# D-ribose pyranase: the binder interface, residue by residue

The most distinctive feature of the site is a lysine, a lone charge on a surface built largely of leucine, alanine and proline. The target was D-ribose pyranase, a bacterial enzyme that interconverts ring forms of ribose. The binder was a 94-residue helical miniprotein. Structures and outcomes alike were computed: a model's estimate of the interface, not a laboratory assay, separated stronger from weaker.

Target sequence: MLKFQLLHPEILQVLGSSGHSSKILIADGNYPFATKRGPNSKLVFLNLSPGMLQVTDVLKALLAAVPVEAAAVMQPARTGPYALKQDPPVFAEFKKLLDDAGTGVKLDRIERFKFYDAASTPDVCLTIATGEQRIYANLLLTIGVVR

Starting binder sequence: QSPYPESFTPEQAEIALRLLRFLAREAGGPRGRRLERLEERLRRRHERRQAAADGEPLFNAEEIERFFRLMNAIDAGDARQIERYAAYFERLLS

Predicted complex (target, then binder):
Amino acid sequence: MLKFQLLHPEILQVLGSSGHSSKILIADGNYPFATKRGPNSKLVFLNLSPGMLQVTDVLKALLAAVPVEAAAVMQPARTGPYALKQDPPVFAEFKKLLDDAGTGVKLDRIERFKFYDAASTPDVCLTIATGEQRIYANLLLTIGVVR
Amino acid sequence: QSPYPESFTPEQAEIALRLLRFLAREAGGPRGRRLERLEERLRRRHERRQAAADGEPLFNAEEIERFFRLMNAIDAGDARQIERYAAYFERLLS
């Protein structure tokens, strides 16, 4: 039951009603969607058990359902006490899924506060909250025309 | 009010069929092959209804509810409910 709750009627309705260049946020378990969600964004909670449904599971299903024109992640800290020595491993998984779907889309990186701004614009029509536990797993997608 | 939409636009129908095909391929085996054949038949119905003079929708409200029940059953691996709702659509298309 829990694996593909993406077939929620609300999600299908939003996807079918969205115009070209609408955006979807797939949020990890740490995303502050109560304060960093856009005015037009439908919030849908999928599988709230920690680690049960991953952002990559949602991305795989969305890539099957709609064309994706752009993808962005939050830029990890490069300096300071929280700097990462390597990219979060989930970034490679996102790149693989985008490539396997034939999108040709590169994974853009957006500075943390600018990412919150981008994910909160009126263009974001859907926010999918997951129980994803991997760090930096928030993914902002731009959707193309469904034909 | 029902949680299900009363109709699909052509775009919503296309997305719905893509998701059915995705789940059918994930299921694999004889069940997966049956569901892929069902998706092909539903896709042909969609194409015929789009080509009709009035552009008829793929599903009415009752059929939409059963379609979501089928999709949830496939996702859960619920063999009894998959049989129930796949048979419903197979009879519908006969």

The lysine is the target's K60. In the starting design, E26 of the binder's helix 1 formed a salt bridge with it, while F22 packed against K60, A61 and A64. Further along helix 1, I15, R18 and L19 met target residues including L15 and A65. From helix 3, F68, M71 and D75 met the target's segment from K3 to L12.

## Helix 3 beside K3 and F4

The first candidate carried D to Y at position 75. D75 sat in helix 3, against the target's K3 and F4, and hydrogen-bonded to the backbone of F4. When introduced into this binder, the mutation was predicted to impair binding, and D75 stayed in the working design. Y75 only grazed the target's L53, and the salt bridge between E26 and K60 disappeared. The bulky ring probably could not replace the small acid's polar contact.

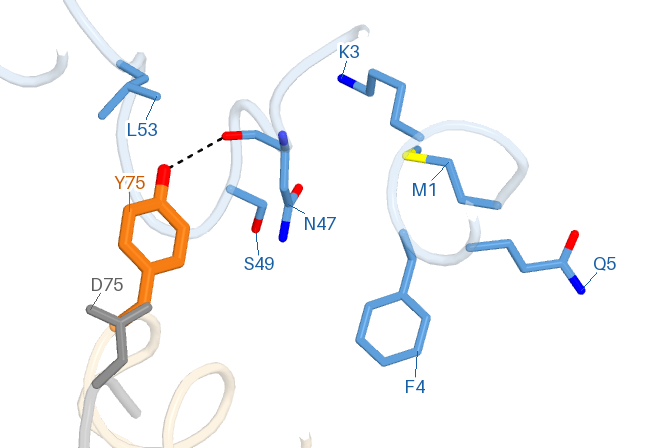
Close-up of D to Y at position 75, old side chain gray, new one orange, and target residues including K3, F4 and L53 blue. Here and below, any dashes link polar atoms that lie close in one sampled model; the text counts only contacts that most of the models share.

## Helix 1 along K60 and the alanines

The next candidate combined E to V at position 11, E to D at position 14 and F to L at position 22, all in helix 1. Both glutamates packed on the target's V146, and F22 on K60, A61 and A64. Following these mutations, the binder was predicted to bind the target much more weakly, and none was kept. The model settled on no trustworthy placement, so there were no new contacts to read and no way to divide the loss among the three.

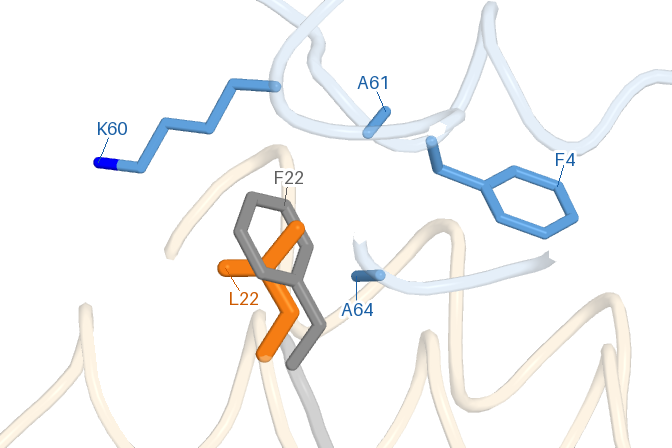
Close-up of F to L at position 22, with the target's F4, K60, A61 and A64.

Another candidate joined R to S at position 18, F to Y at position 22 and D to T at position 75. R18 packed on the target's A65 and hydrogen-bonded to its backbone; F22 and D75 held the contacts already described. In silico, the set should greatly lower affinity for the target, and the working design was unchanged. Again the binder had no dependable position. Serine is much shorter than arginine and may have given up its reach, but the effects were not separated.

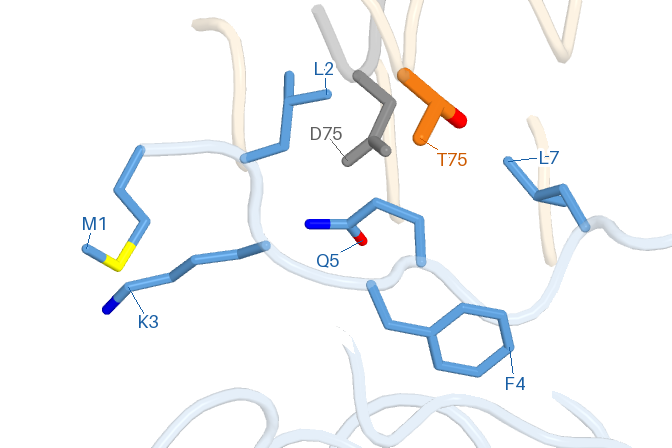
Close-up of D to T at position 75, with target residues including K3, F4 and L7.

A further candidate held E to A at position 11, F to R at position 22 and E to Q at position 26. The old residues met V146, the patch of K60, A61 and A64, and K60 alone, respectively. When introduced into this binder, the three were predicted to impair binding severely, and they were dropped. No pose was reliable enough to show what replaced those contacts. Near K60, a positive charge had been added and a negative one removed, so repulsion is a plausible contributor.

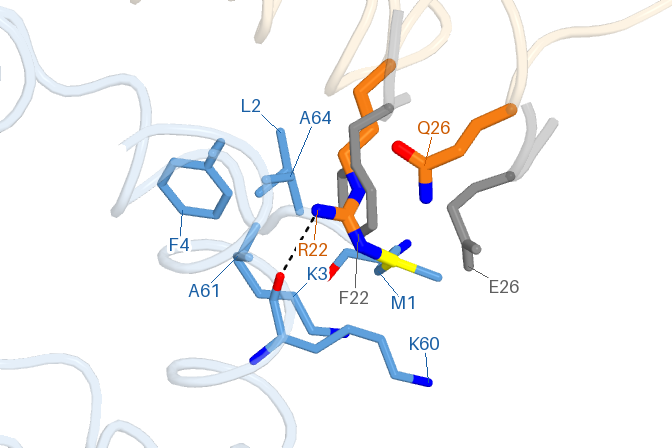
Close-up of F to R at position 22 and E to Q at position 26, with target residues including K60, A61 and A64.

## The backbone of F4 and L6

Position 75 then changed alone, from D to Q, with D75 still touching K3 and F4 and bonded to the backbone of F4. Following this mutation, the binder was predicted to bind the target more strongly, and Q75 entered the working design. Its side chain hydrogen-bonded to the backbone of both F4 and L6 and packed on the target's Q5 and L6. Glutamine is longer than aspartate yet still polar, which probably allowed the second bond.

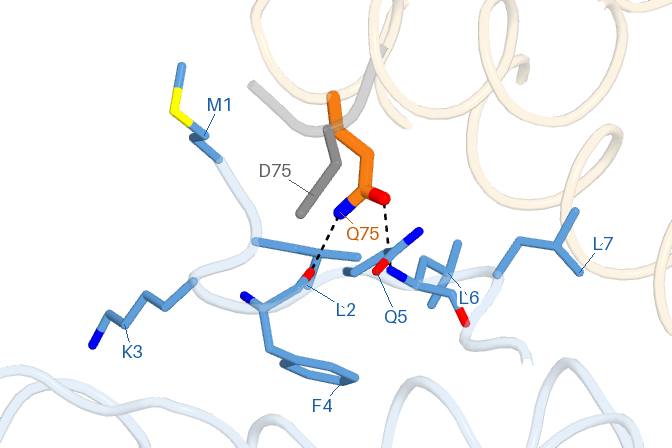
Close-up of D to Q at position 75, with target residues including F4, Q5 and L6.

## Helix 1 near G16 and V146

The next candidate had E to R at position 11, where the glutamate in helix 1 now packed on the target's G16. In silico, this mutation should raise affinity for the target, and R11 was carried forward. It hydrogen-bonded to the backbone of L15 and S18 and packed on G16 and V146. The salt bridge from E26 to K60 was lost in the same model. Arginine's long polar side chain likely made the added bonds possible.

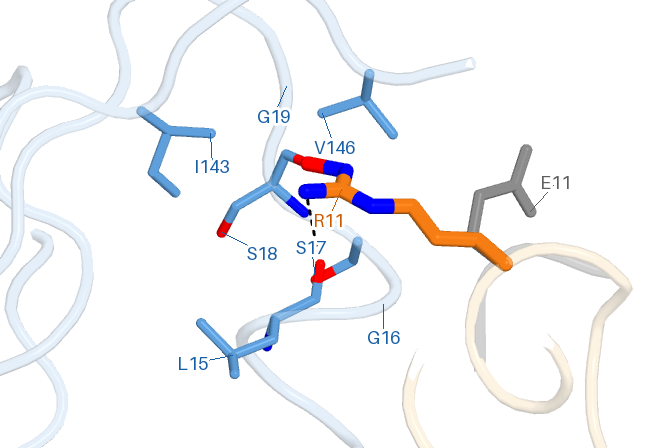
Close-up of E to R at position 11, with target residues including L15, G16, S18 and V146.

## The greasy faces of helices 1 and 3

One candidate combined P to M at position 3, A to F at position 16 and R to F at position 18. P3, in the leading loop, lightly touched the target's P9; A16 brushed L7; R18 lay loosely against A64, A65, V66 and P67. When introduced into this binder, the trio was predicted to impair binding strongly, and the working design stood. The prediction lost any firm arrangement of the two chains. Phenylalanine is far larger than alanine, so crowding at position 16 is possible.

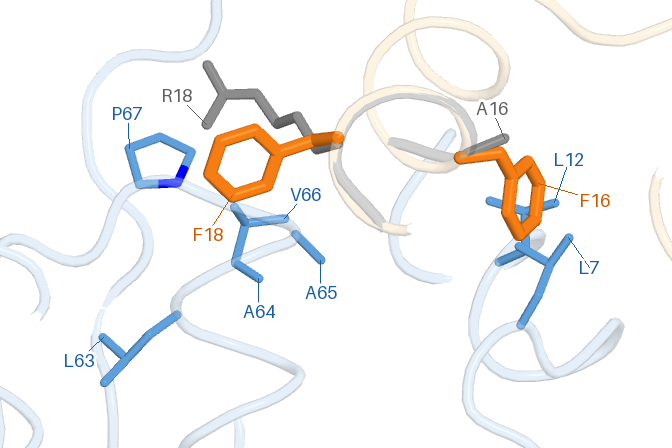
Close-up of R to F at position 18 and A to F at position 16, laid onto the earlier design's pose, with target residues including L7, A64 and A65.

The following candidate brought F to D at position 22, L to V at position 23 and F to L at position 68. F22 packed on the target's L6, K60 and A64, L23 on L6, and F68, in helix 3, on L7 and P9. Following these mutations, the binder was predicted to bind the target far more weakly, and all three were discarded. No interface could be read with confidence. Together they removed greasy bulk from both helices, a likely cost on this surface.

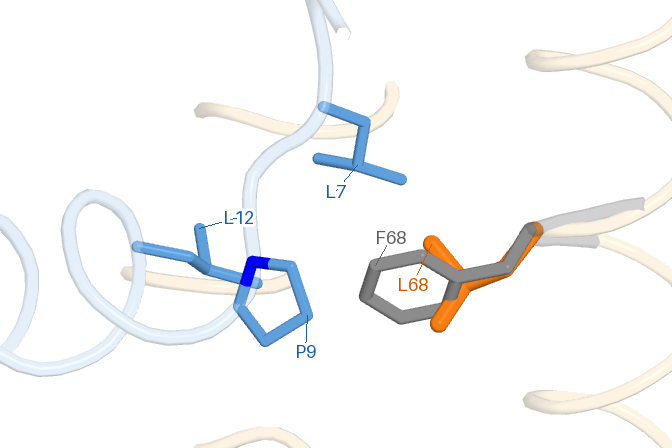
Close-up of F to L at position 68, laid onto the earlier design's pose, with the target's L7, P9 and L12.

Next came Q to E at position 12 with D to G at position 54. Q12 packed on the target's L12 from helix 1; D54, in a loop, had no lasting contact with the target. In silico, the pair should not appreciably alter affinity for the target, and it was not carried forward. E12 still packed on L12, as its similar size would suggest, while L19 and F22 moved from L6 to A61.

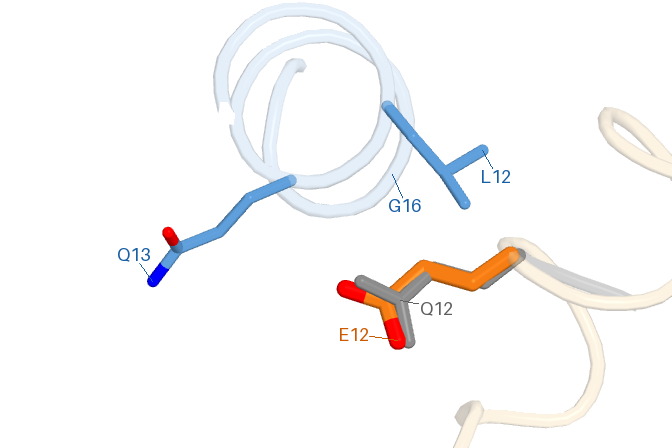
Close-up of Q to E at position 12, with the target's L12, Q13 and G16.

The next candidate had P to Q at position 3, F to E at position 8 and F to Y at position 68. P3 grazed the target's P9, F8 packed on L12 from the loop, and F68 covered L7 and P9. When introduced into this binder, the set was predicted to impair binding badly, and it was rejected. E8 lost its hold on the target, Q3 still skimmed P9, and Y68 met P9 and L12. A charge facing L12 probably suited it poorly, though the share of each mutation is unknown.

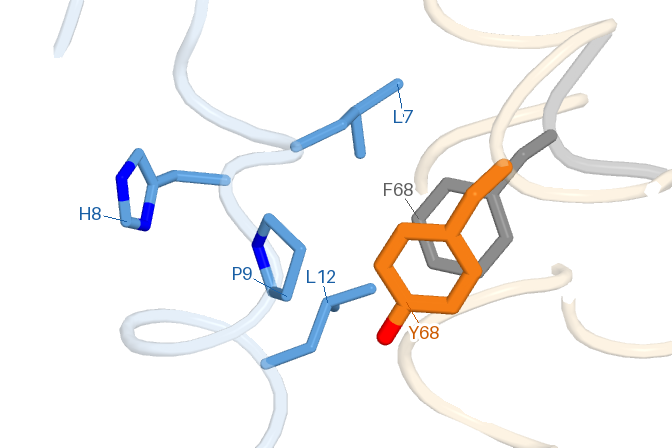
Close-up of F to Y at position 68, with the target's L7, H8, P9 and L12.

## The polar anchors at positions 11 and 75

R to F at position 11 was then tried alone, replacing the side chain bonded to the backbone of L15 and S18. Following this mutation, the binder was predicted to bind the target much more weakly, so R11 remained. F11 packed on the target's L15, V66 and V146 but made no hydrogen bond. Greasy contact apparently did not repay the lost polar ones.

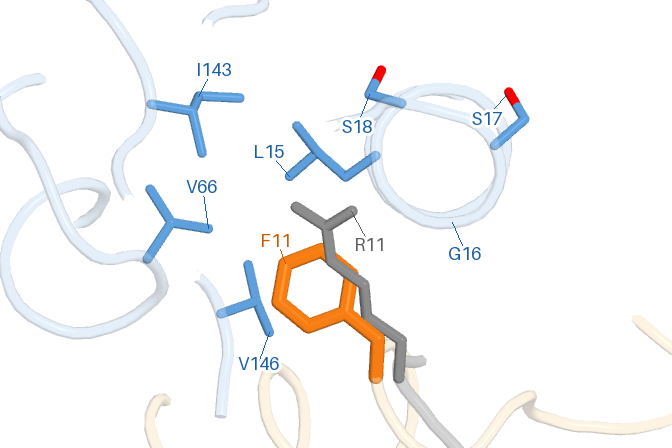
Close-up of R to F at position 11, with target residues including L15, S18, V66 and V146.

Q to M at position 75, also alone, replaced the side chain that packed on the target's L2 and L6 and bonded to the backbone of F4 and L6. In silico, it should sharply lower affinity for the target, and Q75 was kept. M75 packed on L6 and L7 without either bond. Methionine is of similar length but not polar enough to replace them, which likely explains the loss.

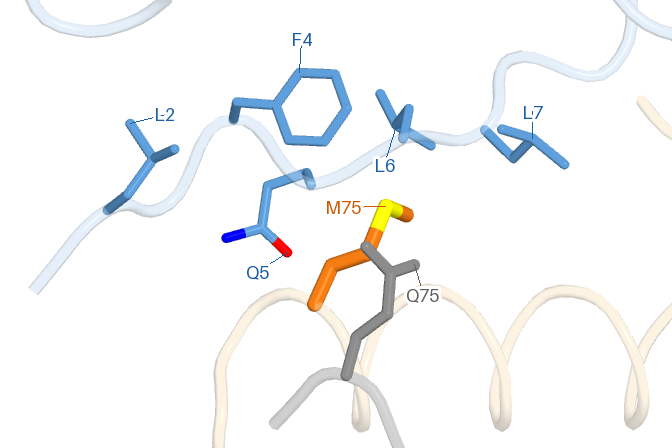
Close-up of Q to M at position 75, with the target's L2, F4, Q5, L6 and L7.

Another candidate paired Q to D at position 75 with A to V at position 27 and A to P at position 79. The two alanines, in helices 1 and 4, made no steady contact with the target. When introduced into this binder, the three were predicted to impair binding, and the working design was retained. D75 returned to K3 and F4, bonding to the backbone of F4 but not L6. Its shorter reach may matter, although the other two mutations could also have contributed.

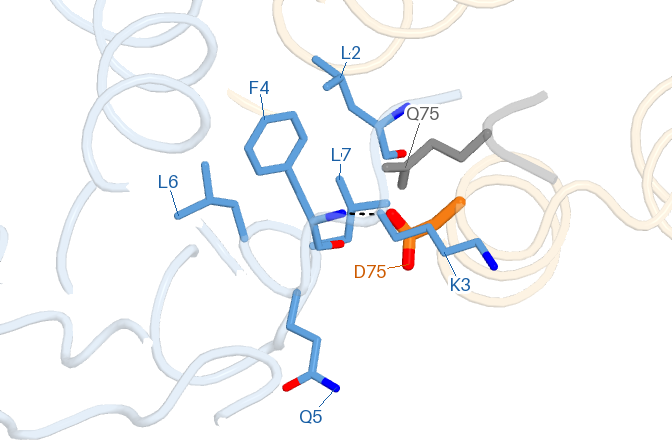
Close-up of Q to D at position 75, with target residues including K3, F4 and L6.

## Helix 3 over L6 and L7

The next candidate combined Q to E at position 12, R to L at position 31 and M to F at position 71. Q12 packed on the target's L12, R31 in helix 2 had no steady target contact, and M71 in helix 3 packed on L7. Following these mutations, the binder was predicted to bind the target more strongly, and all three joined the working design. E12 kept L12, L31 remained clear of the target, and F71 covered both L6 and L7. The broader aromatic surface may have helped, but the set was not taken apart.

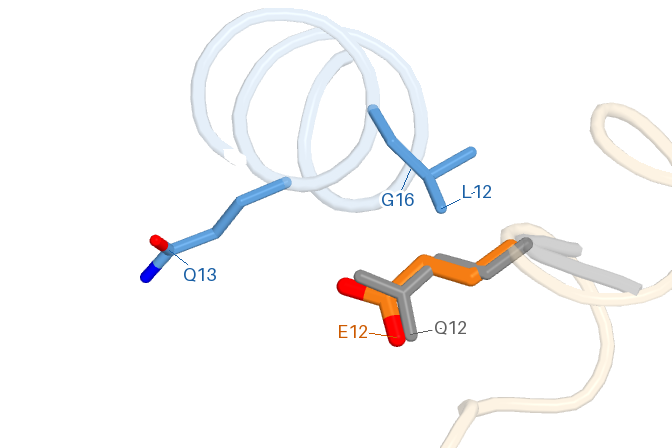
Close-up of Q to E at position 12, with the target's L12, Q13 and G16.

## The leading loop and position 11

A candidate then carried P to I at position 3, F to Y at position 8 and R to K at position 11. P3 skimmed the target's P9, F8 packed on L12 and R11 on G16. In silico, the trio should greatly lower affinity for the target, and it was set aside. The new side chains kept those same neighbours, while Q75 no longer packed on L6. These small shifts do not explain so large a loss.

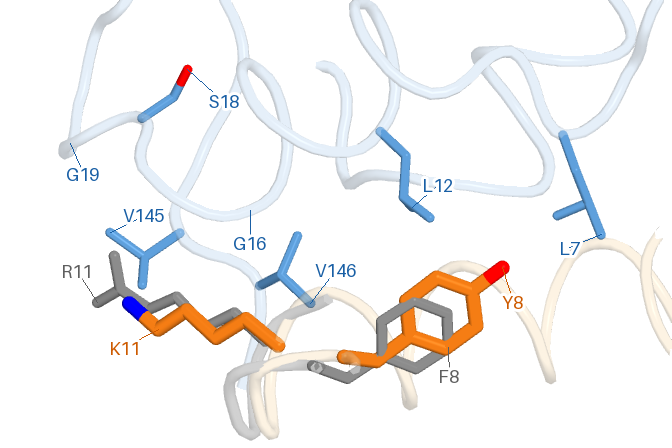
Close-up of R to K at position 11 and F to Y at position 8, with target residues including L12, G16 and V146.

## Away from the target surface

The next candidate joined A to V at position 27 and A to L at position 86, in helices 1 and 4, where neither alanine had a steady target contact. When introduced into this binder, the pair was predicted to improve binding, and both were carried forward. V27 and L86 also stayed off the target, though R11 regained its bond to the backbone of S18. The contacts give no direct reason; larger greasy side chains may have steadied the binder itself.

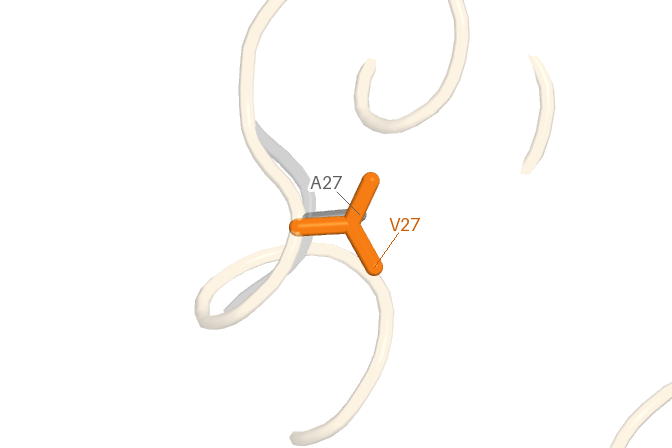
Close-up of A to V at position 27, with no target residue close enough to be drawn.

## Position 71 against L6 and L7

F to L at position 71 was tested alone, where the phenylalanine packed on the target's L6 and L7. Following this mutation, the binder was predicted to bind the target much more weakly, and F71 stayed. L71 reached only L7, and E12 lost L12. Leucine's smaller, non-aromatic side chain probably covered too little of the surface.

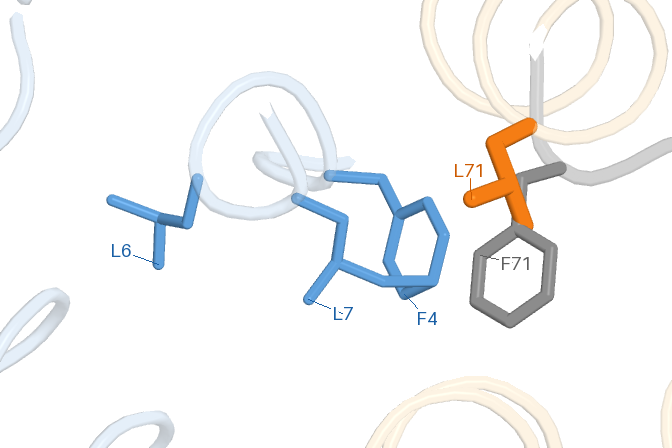
Close-up of F to L at position 71, with the target's F4, L6 and L7.

## The final complex and what the site asks for

The best design overall was the one that gained V27 and L86. It also carried R11, E12, L31, F71 and Q75, and was predicted to bind far more strongly than the starting design.

Final binder sequence: QSPYPESFTPREAEIALRLLRFLAREVGGPLGRRLERLEERLRRRHERRQAAADGEPLFNAEEIERFFRLFNAIQAGDARQIERYLAYFERLLS

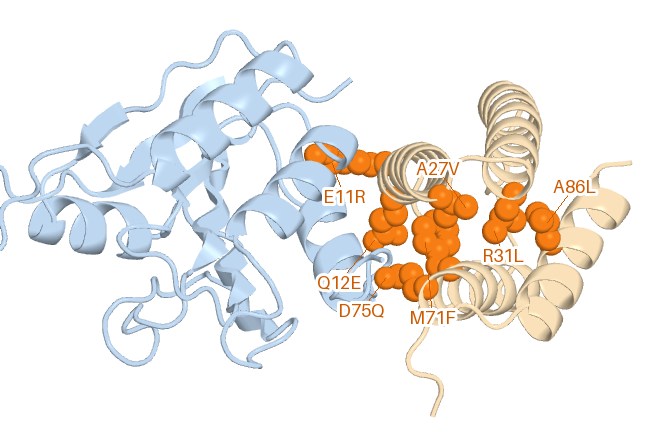
The whole final complex, target pale blue and binder pale orange, with side chains that differ from the start as orange spheres.

The predictions favor a greasy binder face fixed by a few polar side chains. Position 75 carries the clearest lesson: a long, polar glutamine that bonds to the backbone of the target's F4 and L6. Aspartate was predicted to be weaker there, tyrosine and methionine failed alone, and threonine fared badly in company. Position 11 favors arginine, bonded to the backbone of L15 and S18. Phenylalanine was much weaker alone; valine, alanine and lysine appeared only in unsuccessful combinations.

Position 71 favors phenylalanine over leucine, against L6 and L7. Phenylalanine at positions 8, 22 and 68 also looks worth keeping, as does R18 beside A65, but their replacements were never tested singly. Position 12 seems to accept glutamine or glutamate against L12. A salt bridge to K60 appears dispensable, since the step to R11 lost it and was still predicted to improve binding. What the predictions advise against is trading the polar anchors for greasy side chains or trimming the aromatic ones. Changes away from the target can matter too, for reasons its contacts do not reveal.